# Antibody Fv substitutions at an acidic site on a bacterial anti-sigma factor antagonist

A surface crowded with glutamates poses a chemical problem: carboxylates are well solvated, and a binder that covers them must replace the water it removes. The site considered here, on a bacterial anti-sigma factor antagonist, combines such a helix with neighbouring loops and a short, largely nonpolar strand. All structures and outcomes below are computed, and none has been tested experimentally.

Target sequence: MALTVNIENKGKEAFITLAGQLDSAAAPSFRDAVDQVFAQPEKPEKLIIIMNDLEYMASAGLRCLVFAKQKAGATVPIVLSGVTEEVYETIEMTGFHHSVEIVENYASNA

Starting Fv: VH: QVQLVQSGAEVKKPGSSVKVSCKASGYTFTKSRSHWVRQAPGQGLEWMGWIAPRSGETQYNEKFKGRVTITADKSTSTAYMELSSLRSEDTAVYYCARFFYRHSYWGQGTTVTVSS VL: DIQMTQSPSSLSASVGDRVTITCKASQNVGYRFAWYQQKPGKAPKSLISSASTLQSGVPSRFSGSGSGTDFTLTISSLQPEDFATYFCQQSYSSLYTFGQGTKVEIK

Predicted structure:
């Protein structure tokens, strides 16, 4: 399935929803979404990446997550929500799981 | 909260089969593999295999290949392990388990006794 | 298959002792390594994940170290509730192997 990327703000939290396959060809779409979030007049207080429907993530996708962390810096926590076991294995292999919070179901505006 | 609830204890004769169920709740069943691990009396933990419920993909410990079948029912969030051609050395506690991120979740265990 | 070899198979120690358990993988498993504690009649409980990450609710006297092939679990001051069997586990390449276990008995 080709990657789809959606951005939504909910209060002071920014959400990026990823669905499909995040391969090398799709990585620019995700990078652009990260750029858009951090180009807003105010930085979000938290960036949430919804990965419930993300089936696959290549190393290029992981580099986009690193890019997101660089843009977020120390002041904007990143949460990965709904990560499949296969995608989590990719993240853990490099140690990047230490740089973000990973949850099964992020609750916003609950 | 994540819960794995297994079917009850079984007593079986050599040469027969057993099918143990594991009903999952408190998480999205299709996002992680369902594992089966057994432990014979006084022995260590022995991984038997897993199923990925989303795709139906399985992996088995080679020791059990040909005798073990792991299946999943997405509509009921239930995994199954069937072991055939039972022998007395298959007497063990059988656990279903979920390994995800920094946590493991285990069923209560199902005691299977194989005796004549 | 990746073999996981624990040492020792069993040990006796007194309350307050420092206990060290080692686990050697037959090949590099990176961070795909965990330690479990199992008390009689109960399912295993995760203590350490990703080689060194202490699980929530696990006392700070437990620590894990190592990466790749050589891993160590340390209990800095053994307590009566630490009487249990300890297992290492690797999960590299989505194939899972447990070590044979180390039974810790309190003198």
């Amino acid at each position: 399935m080709a990657l789809t990327v959606n951005i939504e703000n909910k209060g002071k939290e920014a959400f990026i929803t990823l669905a499909g396959q995040l391969d090398s060809a799709a990585a620019p779409s995700f990078r652009d979404a990260v750029d858009q979030v951090f180009a807003q007049p105010e930085k979000p207080e938290k960036l949430i990446i919804i990965m419930n429907d993300l089936e696959y993530m290549a190393s290029a996708g992981l580099r986009c997550l690193v890019f997101a962390k660089q843009k977020a810096g120390a002041t904007v926590p990143i949460v990965l929500s709904g990560v499949t076991e296969e995608v989590y294995e990719t993240i853990e292999m490099t140690g990047f799981h230490h740089s973000v919070e990973i949850v099964e179901n992020y609750a916003s505006n609950a | 909260q994540v819960q794995l609830v297994q079917s009850g204890a079984e007593v079986k004769k050599p040469g027969s089969s057993v099918k143990v169920s594991c009903k999952a709740s408190g998480y999205t069943f299709t996002k992680s593999r369902s594992h089966w691990v057994r432990q014979a009396p006084g022995q260590g933990l022995e991984w038997m295999g897993w199923i990925a419920p989303r795709s139906g993909e399985t992996q088995y410990n080679e020791k059990f290949k040909g005798r073990v079948t792991i299946t999943a029912d997405k509509s009921t969030s239930t995994a199954y392990m069937e072991l055939s051609s039972l022998r007395s050395e298959d007497t063990a506690v059988y656990y279903c388990a979920r390994f995800f991120y920094r946590h493991s979740y285990w069923g209560q265990g199902t005691t299977v006794t194989v005796s004549s | 298959d990746i073999q996981m070899t624990q040492s020792p198979s069993s040990l006796s120690a007194s309350v307050g002792d420092r206990v060290t358990i080692t686990c050697k993988a037959s090949q590099n498993v990176g961070y795909r390594f965990a330690w479990y504690q199992q008390k009689p009649g109960k399912a295993p409980k995760s203590l350490i994940s990703s080689a060194s990450t202490l699980q929530s609710g696990v006392p700070s006297r437990f620590s894990g170290s190592g990466s790749g092939t050589d891993f160590t679990l340390t209990i800095s001051s053994l307590q009566p509730e630490d009487f249990a069997t300890y297992f290492c586990q690797q999960s590299y390449s989505s194939l899972y192997t447990f070590g044979q276990g180390t039974k810790v008995e309190i003198k």

Binder residues are marked HC (heavy chain) or LC (light chain) and numbered sequentially along each chain; unmarked residues belong to the target. Each mutant is made from, and compared with, the running best.

In the starting model, HC K31 and HC R33 hold the helix at E85, HC R98 pairs with E104, and HC Y101 rests against Y88 and I102. LC R32 pairs with E89 and E92.

## 1. HC K31H and HC Y101V

HC K31, in CDR-H1, lies against N52 and shares a backbone hydrogen bond with E85. HC Y101, in CDR-H3, covers Y88 and I102. Predicted affinity is essentially unchanged, and the starting design remains the running best.

The histidine adds hydrogen bonds to the N52 and G82 backbones and reaches T84, while valine keeps the tyrosine's nonpolar partners. Both substitutions may be neutral, or their effects may cancel.

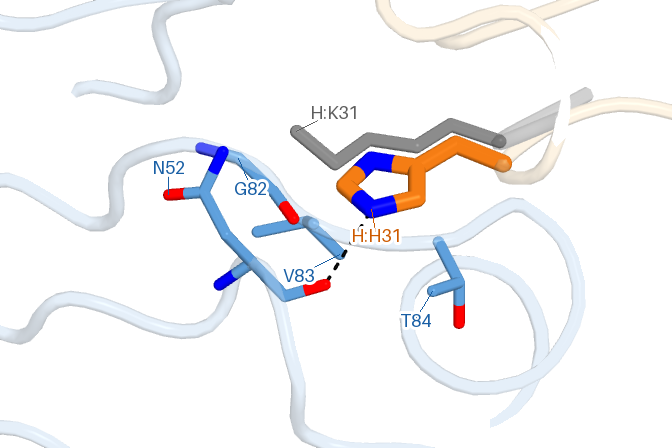
HC K31H beside N52, G82, V83 and T84, with the old side chain gray, the new one orange and target residues blue. These views use one predicted model apiece and draw its polar contacts as dashes; the text counts only contacts that most of the models share.

## 2. HC R33G and HC R102K

HC R33, in CDR-H1, forms salt bridges with E85, E86 and E89, whereas HC R102 only grazes Y88, H97 and H98. Computed binding goes down sharply.

No reliable complex is predicted. Removing the cation from the glutamate cluster is the likelier cause, although the conservative second substitution is not tested separately.

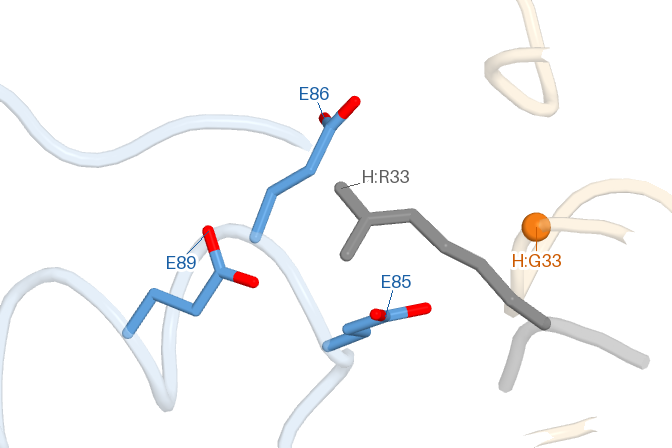
HC R33G with E85, E86 and E89.

## 3. HC Y101K and LC S52T

HC Y101 contacts Y88 and I102; LC S52, in CDR-L2, has no consistent partner. The mutant is a poorer predicted binder.

Its placement on the target is uncertain. Lysine probably suits the nonpolar patch less well than tyrosine or valine, despite the acidic surroundings.

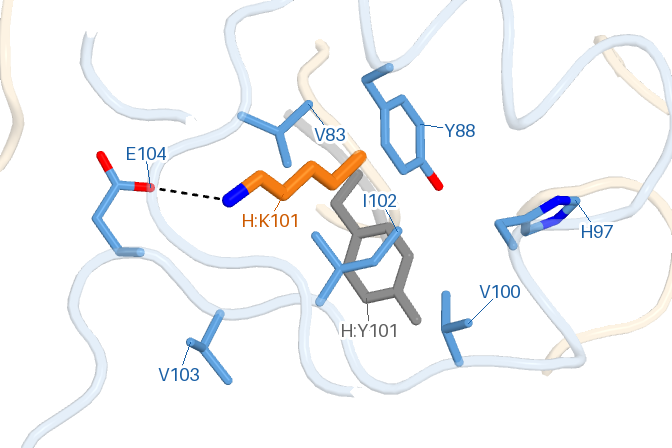
HC Y101K with nearby V83, Y88, I102 and E104.

## 4. HC Y101F and LC S50N

These substitutions remove the hydroxyl from the ring over Y88 and I102 and replace a CDR-L2 serine hydrogen-bonded to E92 and H97. Predicted affinity decreases.

Phenylalanine keeps both contacts and adds V83, V103 and E104. LC N50 bonds to E92 but not H97, and HC E57 comes near the like-charged E86. The polar changes may outweigh the wider packing, but neither substitution can be singled out.

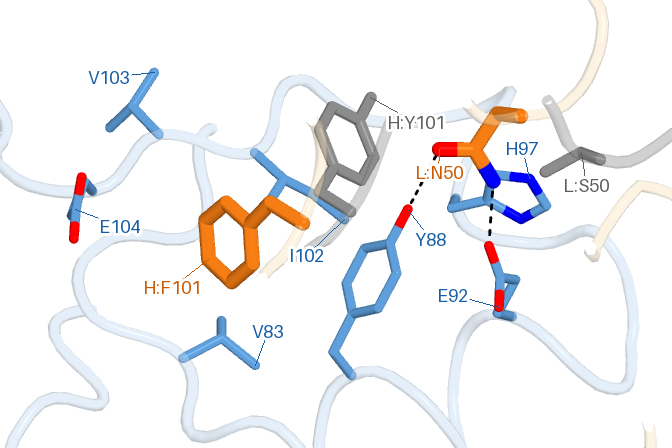
HC Y101F and LC S50N with Y88, E92, H97 and I102.

## 5. HC K31H, HC R54K, HC R102Q and HC H103T

HC K31 contacts N52 and E85. HC R54, in CDR-H2, brushes E55; in CDR-H3, HC R102 brushes Y88, H97 and H98, and HC H103 makes no lasting contact. The mutant is predicted to bind more tightly and becomes the running best, carrying all four substitutions forward.

HC H31 hydrogen-bonds to the N52 backbone and reaches T84, and HC S32 settles against E85. The other three new residues touch little or nothing. LC R32 loses E89, and LC S50 loses its bond to E92. A closer CDR-H1 fit may help, but the histidine brought no net gain in mutant 1, so credit belongs to the set.

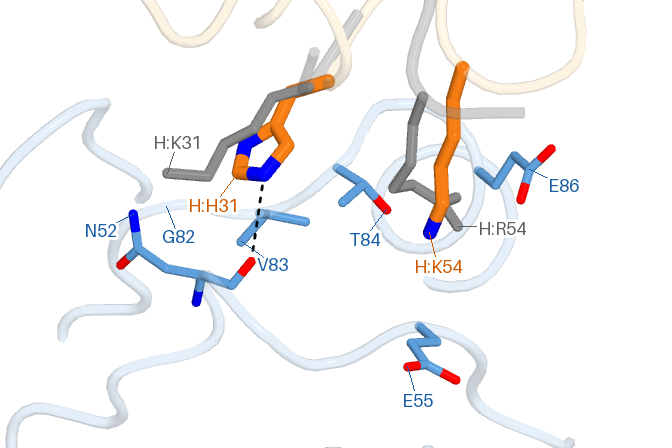
HC K31H and HC R54K with N52, E55, T84 and E86.

## 6. HC Y27R and HC F100N

HC Y27, in CDR-H1, skims E104, while HC F100, in CDR-H3, now lies across T84, E85 and Y88. The mutant ranks far worse.

HC R27 finds no stable partner. HC N100 and HC Y105 hydrogen-bond to E104, and HC Q102 to the I102 backbone, but the salt bridge from HC R98 to E104 disappears. The added hydrogen bonds apparently cannot replace that ion pair and the aromatic packing.

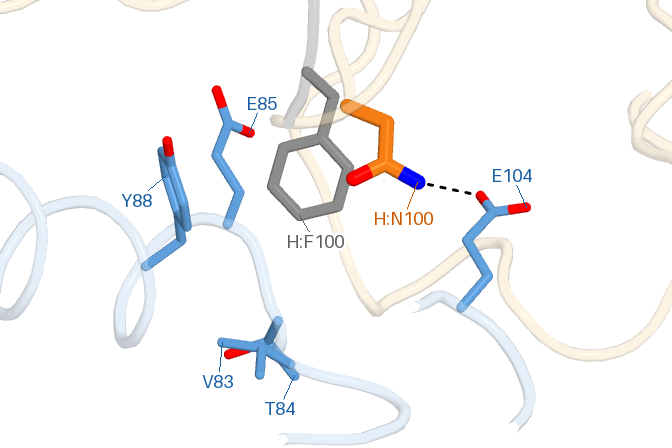
HC F100N with T84, E85, Y88 and E104.

## 7. HC Y27R and HC Y101K

HC Y27 lightly contacts E104. In the running best, HC Y101 hydrogen-bonds to the V83 backbone and nestles among V83, Y88, I102, V103 and E104. Predicted affinity decreases steeply.

The model cannot place this mutant with confidence. As in mutant 3, lysine in a largely nonpolar pocket is suspect, although HC Y27R also appears in the previous loss.

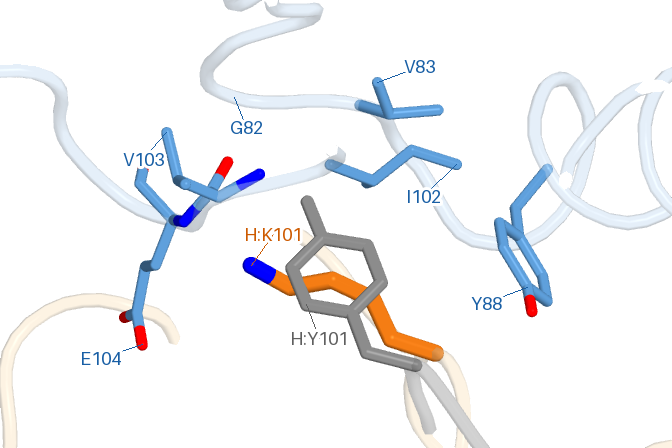
HC Y101K with V83, Y88, I102, V103 and E104.

## 8. HC H31K, HC R33Q, HC F99H and HC Y101W

HC H31 contacts N52, T84 and E85, and HC R33 pairs with E85 and E89. HC F99 grazes E85, and HC Y101 occupies the pocket by V83. The combination is a much poorer predicted binder.

No dependable structure emerges. Glutamine removes a charge from the acidic cluster and tryptophan may crowd the pocket, but four simultaneous substitutions leave the cause unresolved.

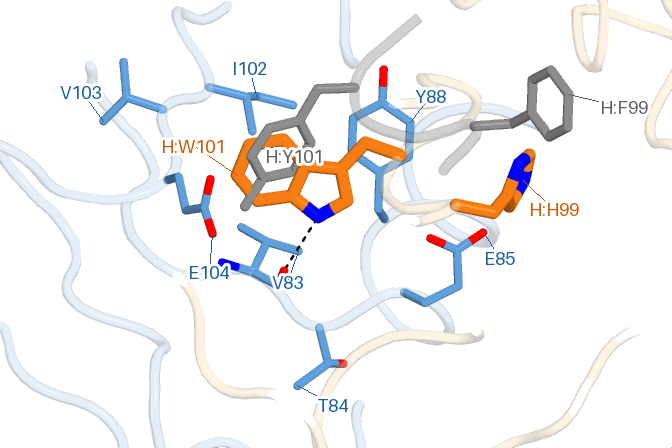
HC Y101W and HC F99H with V83, E85, Y88 and I102.

## 9. HC F100L and HC Y101K

The adjacent CDR-H3 rings together cover T84, E85, Y88 and the pocket between V83 and the strand. With both replaced, the Fv is predicted to bind far more weakly.

The binding geometry is again uncertain. Lost aromatic packing is a plausible cause, but leucine cannot be judged apart from the lysine, which accompanies a loss each time it occupies this position.

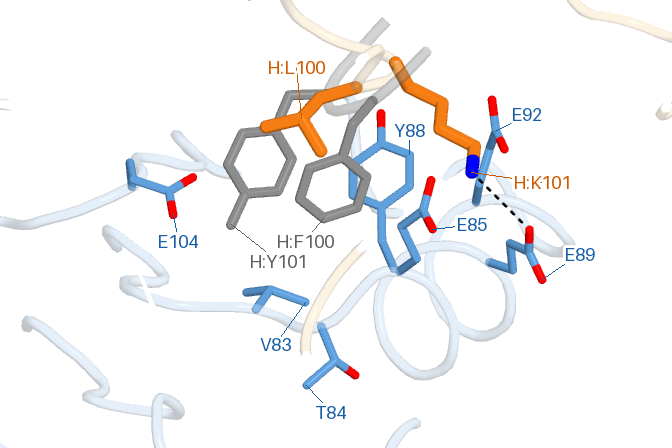
HC Y101K and HC F100L with V83, T84, E85 and Y88.

## 10. HC S32A, HC S34A, HC K54R and HC Y101E

In CDR-H1, HC S32 rests against E85 and HC S34 has no regular partner. HC K54 brushes E55, and HC Y101 fills its pocket. Computed binding goes down.

HC E101 retains only a glancing contact with Y88, and the other new residues make little or no contact. LC R32 regains E89 and LC S50 regains E92, without rescuing the mutant. A carboxylate probably fits poorly among nonpolar residues and beside E104.

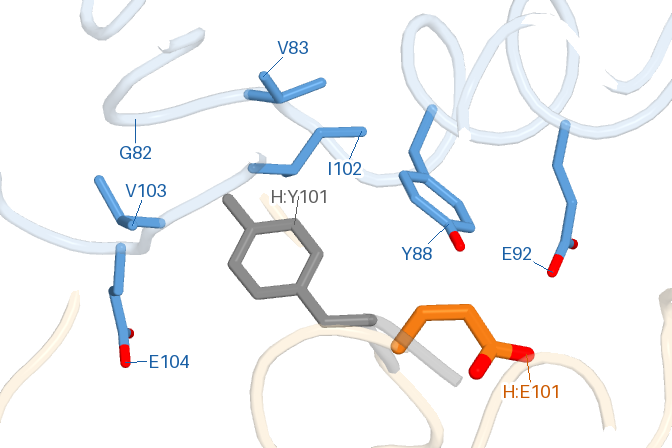
HC Y101E with V83, Y88, I102 and E104.

## 11. HC S32A and HC A52F

HC S32 lies against E85, and HC A52, in CDR-H2, has no persistent target contact. Predicted affinity increases greatly, and both substitutions enter the running best.

HC F52 now leans on E86, while HC A32 only skims E85. The ring probably fills vacant space along the glutamate's side chain, though the alanine may contribute. The gain comes despite HC E57 approaching E86, which suggests that this repulsion is tolerable.

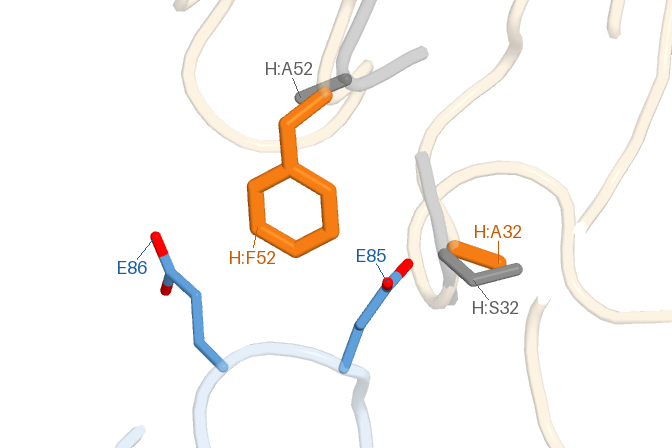
HC A52F and HC S32A with E85 and E86.

## 12. HC R33H and HC F52D

HC R33 pairs with E85 and E89, and HC F52 covers E86. Computed binding goes down by a wide margin.

Histidine keeps the packing and backbone hydrogen bond at E85 but forms no salt bridge, and aspartate loses E86. Relief of the repulsion between HC E57 and E86 does not compensate. Losing a cation and a ring while adding an acid probably explains the decline.

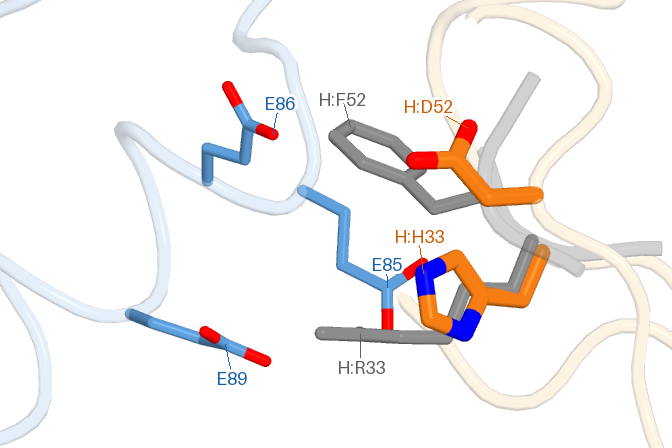
HC R33H and HC F52D with E85, E86 and E89.

## 13. LC Y31Q and LC R32L

In CDR-L1, LC Y31 has no consistent target contact, while LC R32 forms a salt bridge with E92. The mutant is predicted to bind more weakly.

LC Q31 likewise finds no partner. Leucine lies against E92 but cannot balance its charge, so the missing ion pair is the likely cost.

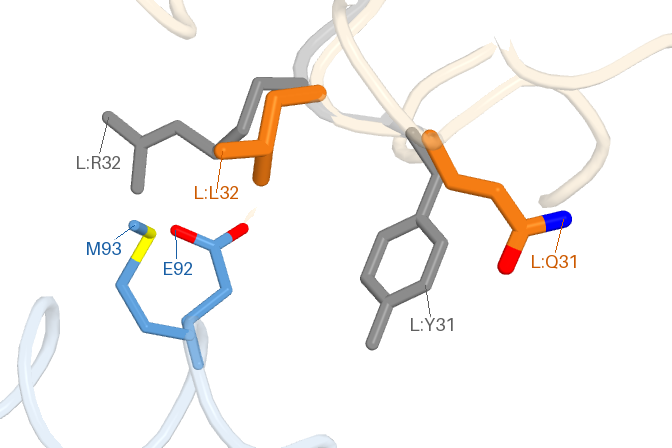
LC R32L and LC Y31Q near E92 and M93, with the old binder laid onto the new pose.

## 14. HC R33K and HC S34A

HC R33 pairs with E85 and E89, and its neighbour HC S34 makes no lasting contact. The mutant is a better predicted binder and becomes the running best with both substitutions.

Lysine keeps the E89 salt bridge and the packing and backbone bond at E85, but gives up the E85 ion pair. HC A34 remains out of contact. HC K54 now pairs with E86, and HC E57 no longer crowds that residue. Better charge matching across the helix may explain the gain, though neither substitution is isolated.

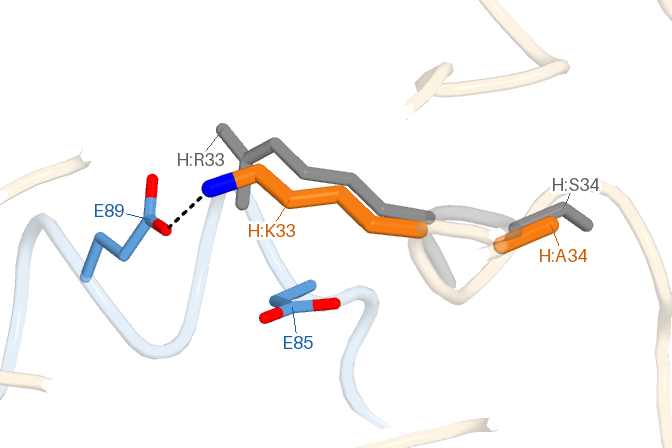
HC R33K and HC S34A with E85 and E89.

## 15. HC Q102Y and LC Y96D

HC Q102 brushes Y88, and LC Y96, in CDR-L3, brushes E85. Predicted affinity decreases markedly.

The Fv shifts on the target. HC Y102 lies along I102, V103 and E104 and hydrogen-bonds to E104, while HC Y101 loses V83 and V103 and moves onto Y88. HC K33 gains a salt bridge with E85, and LC D96 has no stable partner. The new ring may displace its neighbour, and the aspartate may be repelled by the acidic helix.

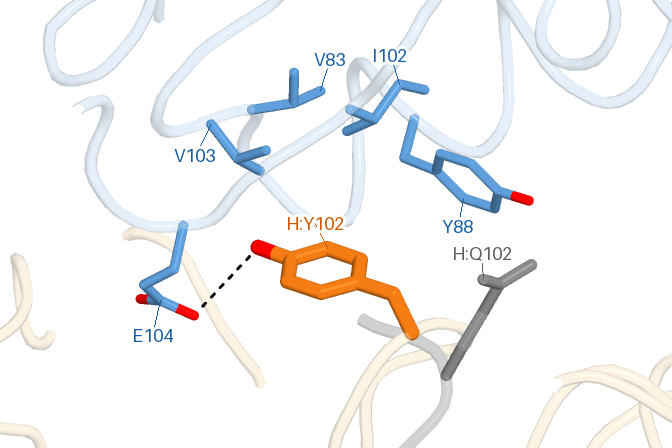
HC Q102Y with V83, Y88, I102, V103 and E104.

## The best design and what the predictions favor

Mutant 14 is the overall best, with a confidently modelled interface and far tighter predicted binding than the start. It carries HC K31H, S32A, R33K, S34A, A52F, R54K, R102Q and H103T, with the light chain unchanged.

Final Fv: VH: QVQLVQSGAEVKKPGSSVKVSCKASGYTFTHAKAHWVRQAPGQGLEWMGWIFPKSGETQYNEKFKGRVTITADKSTSTAYMELSSLRSEDTAVYYCARFFYQTSYWGQGTTVTVSS VL: DIQMTQSPSSLSASVGDRVTITCKASQNVGYRFAWYQQKPGKAPKSLISSASTLQSGVPSRFSGSGSGTDFTLTISSLQPEDFATYFCQQSYSSLYTFGQGTKVEIK

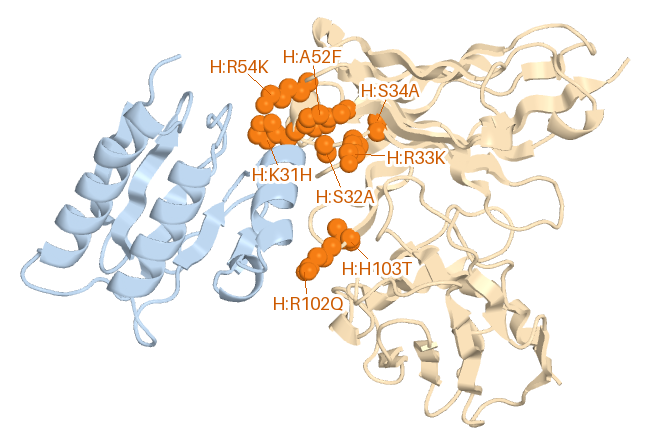
The final complex, with the target pale blue, the binder pale orange and side chains that differ from the start as orange spheres.

The predictions favor cations placed to meet particular glutamates: HC K33 at E89, HC K54 at E86, HC R98 at E104 and LC R32 at E92. CDR-H1 holds E85 through backbone hydrogen bonds, with HC H31 also engaging N52 and T84.

Between these charges, they favor aromatic packing: HC F52 against E86, HC F100 across T84, E85 and Y88, and HC Y101 beside V83 and V103, bonded to the V83 backbone. Valine at HC 101 is tolerated in one early combination, so nonpolar character may matter more there than the ring itself.

Since every mutant combines substitutions, what to avoid is inferred from patterns: either charge at HC 101, loss of the cation at HC 33 or LC 32, small polar replacements for the rings at HC 52 and HC 100, and new acids near the helix. Added contacts are no guide alone, particularly when they displace an existing salt bridge or packed ring.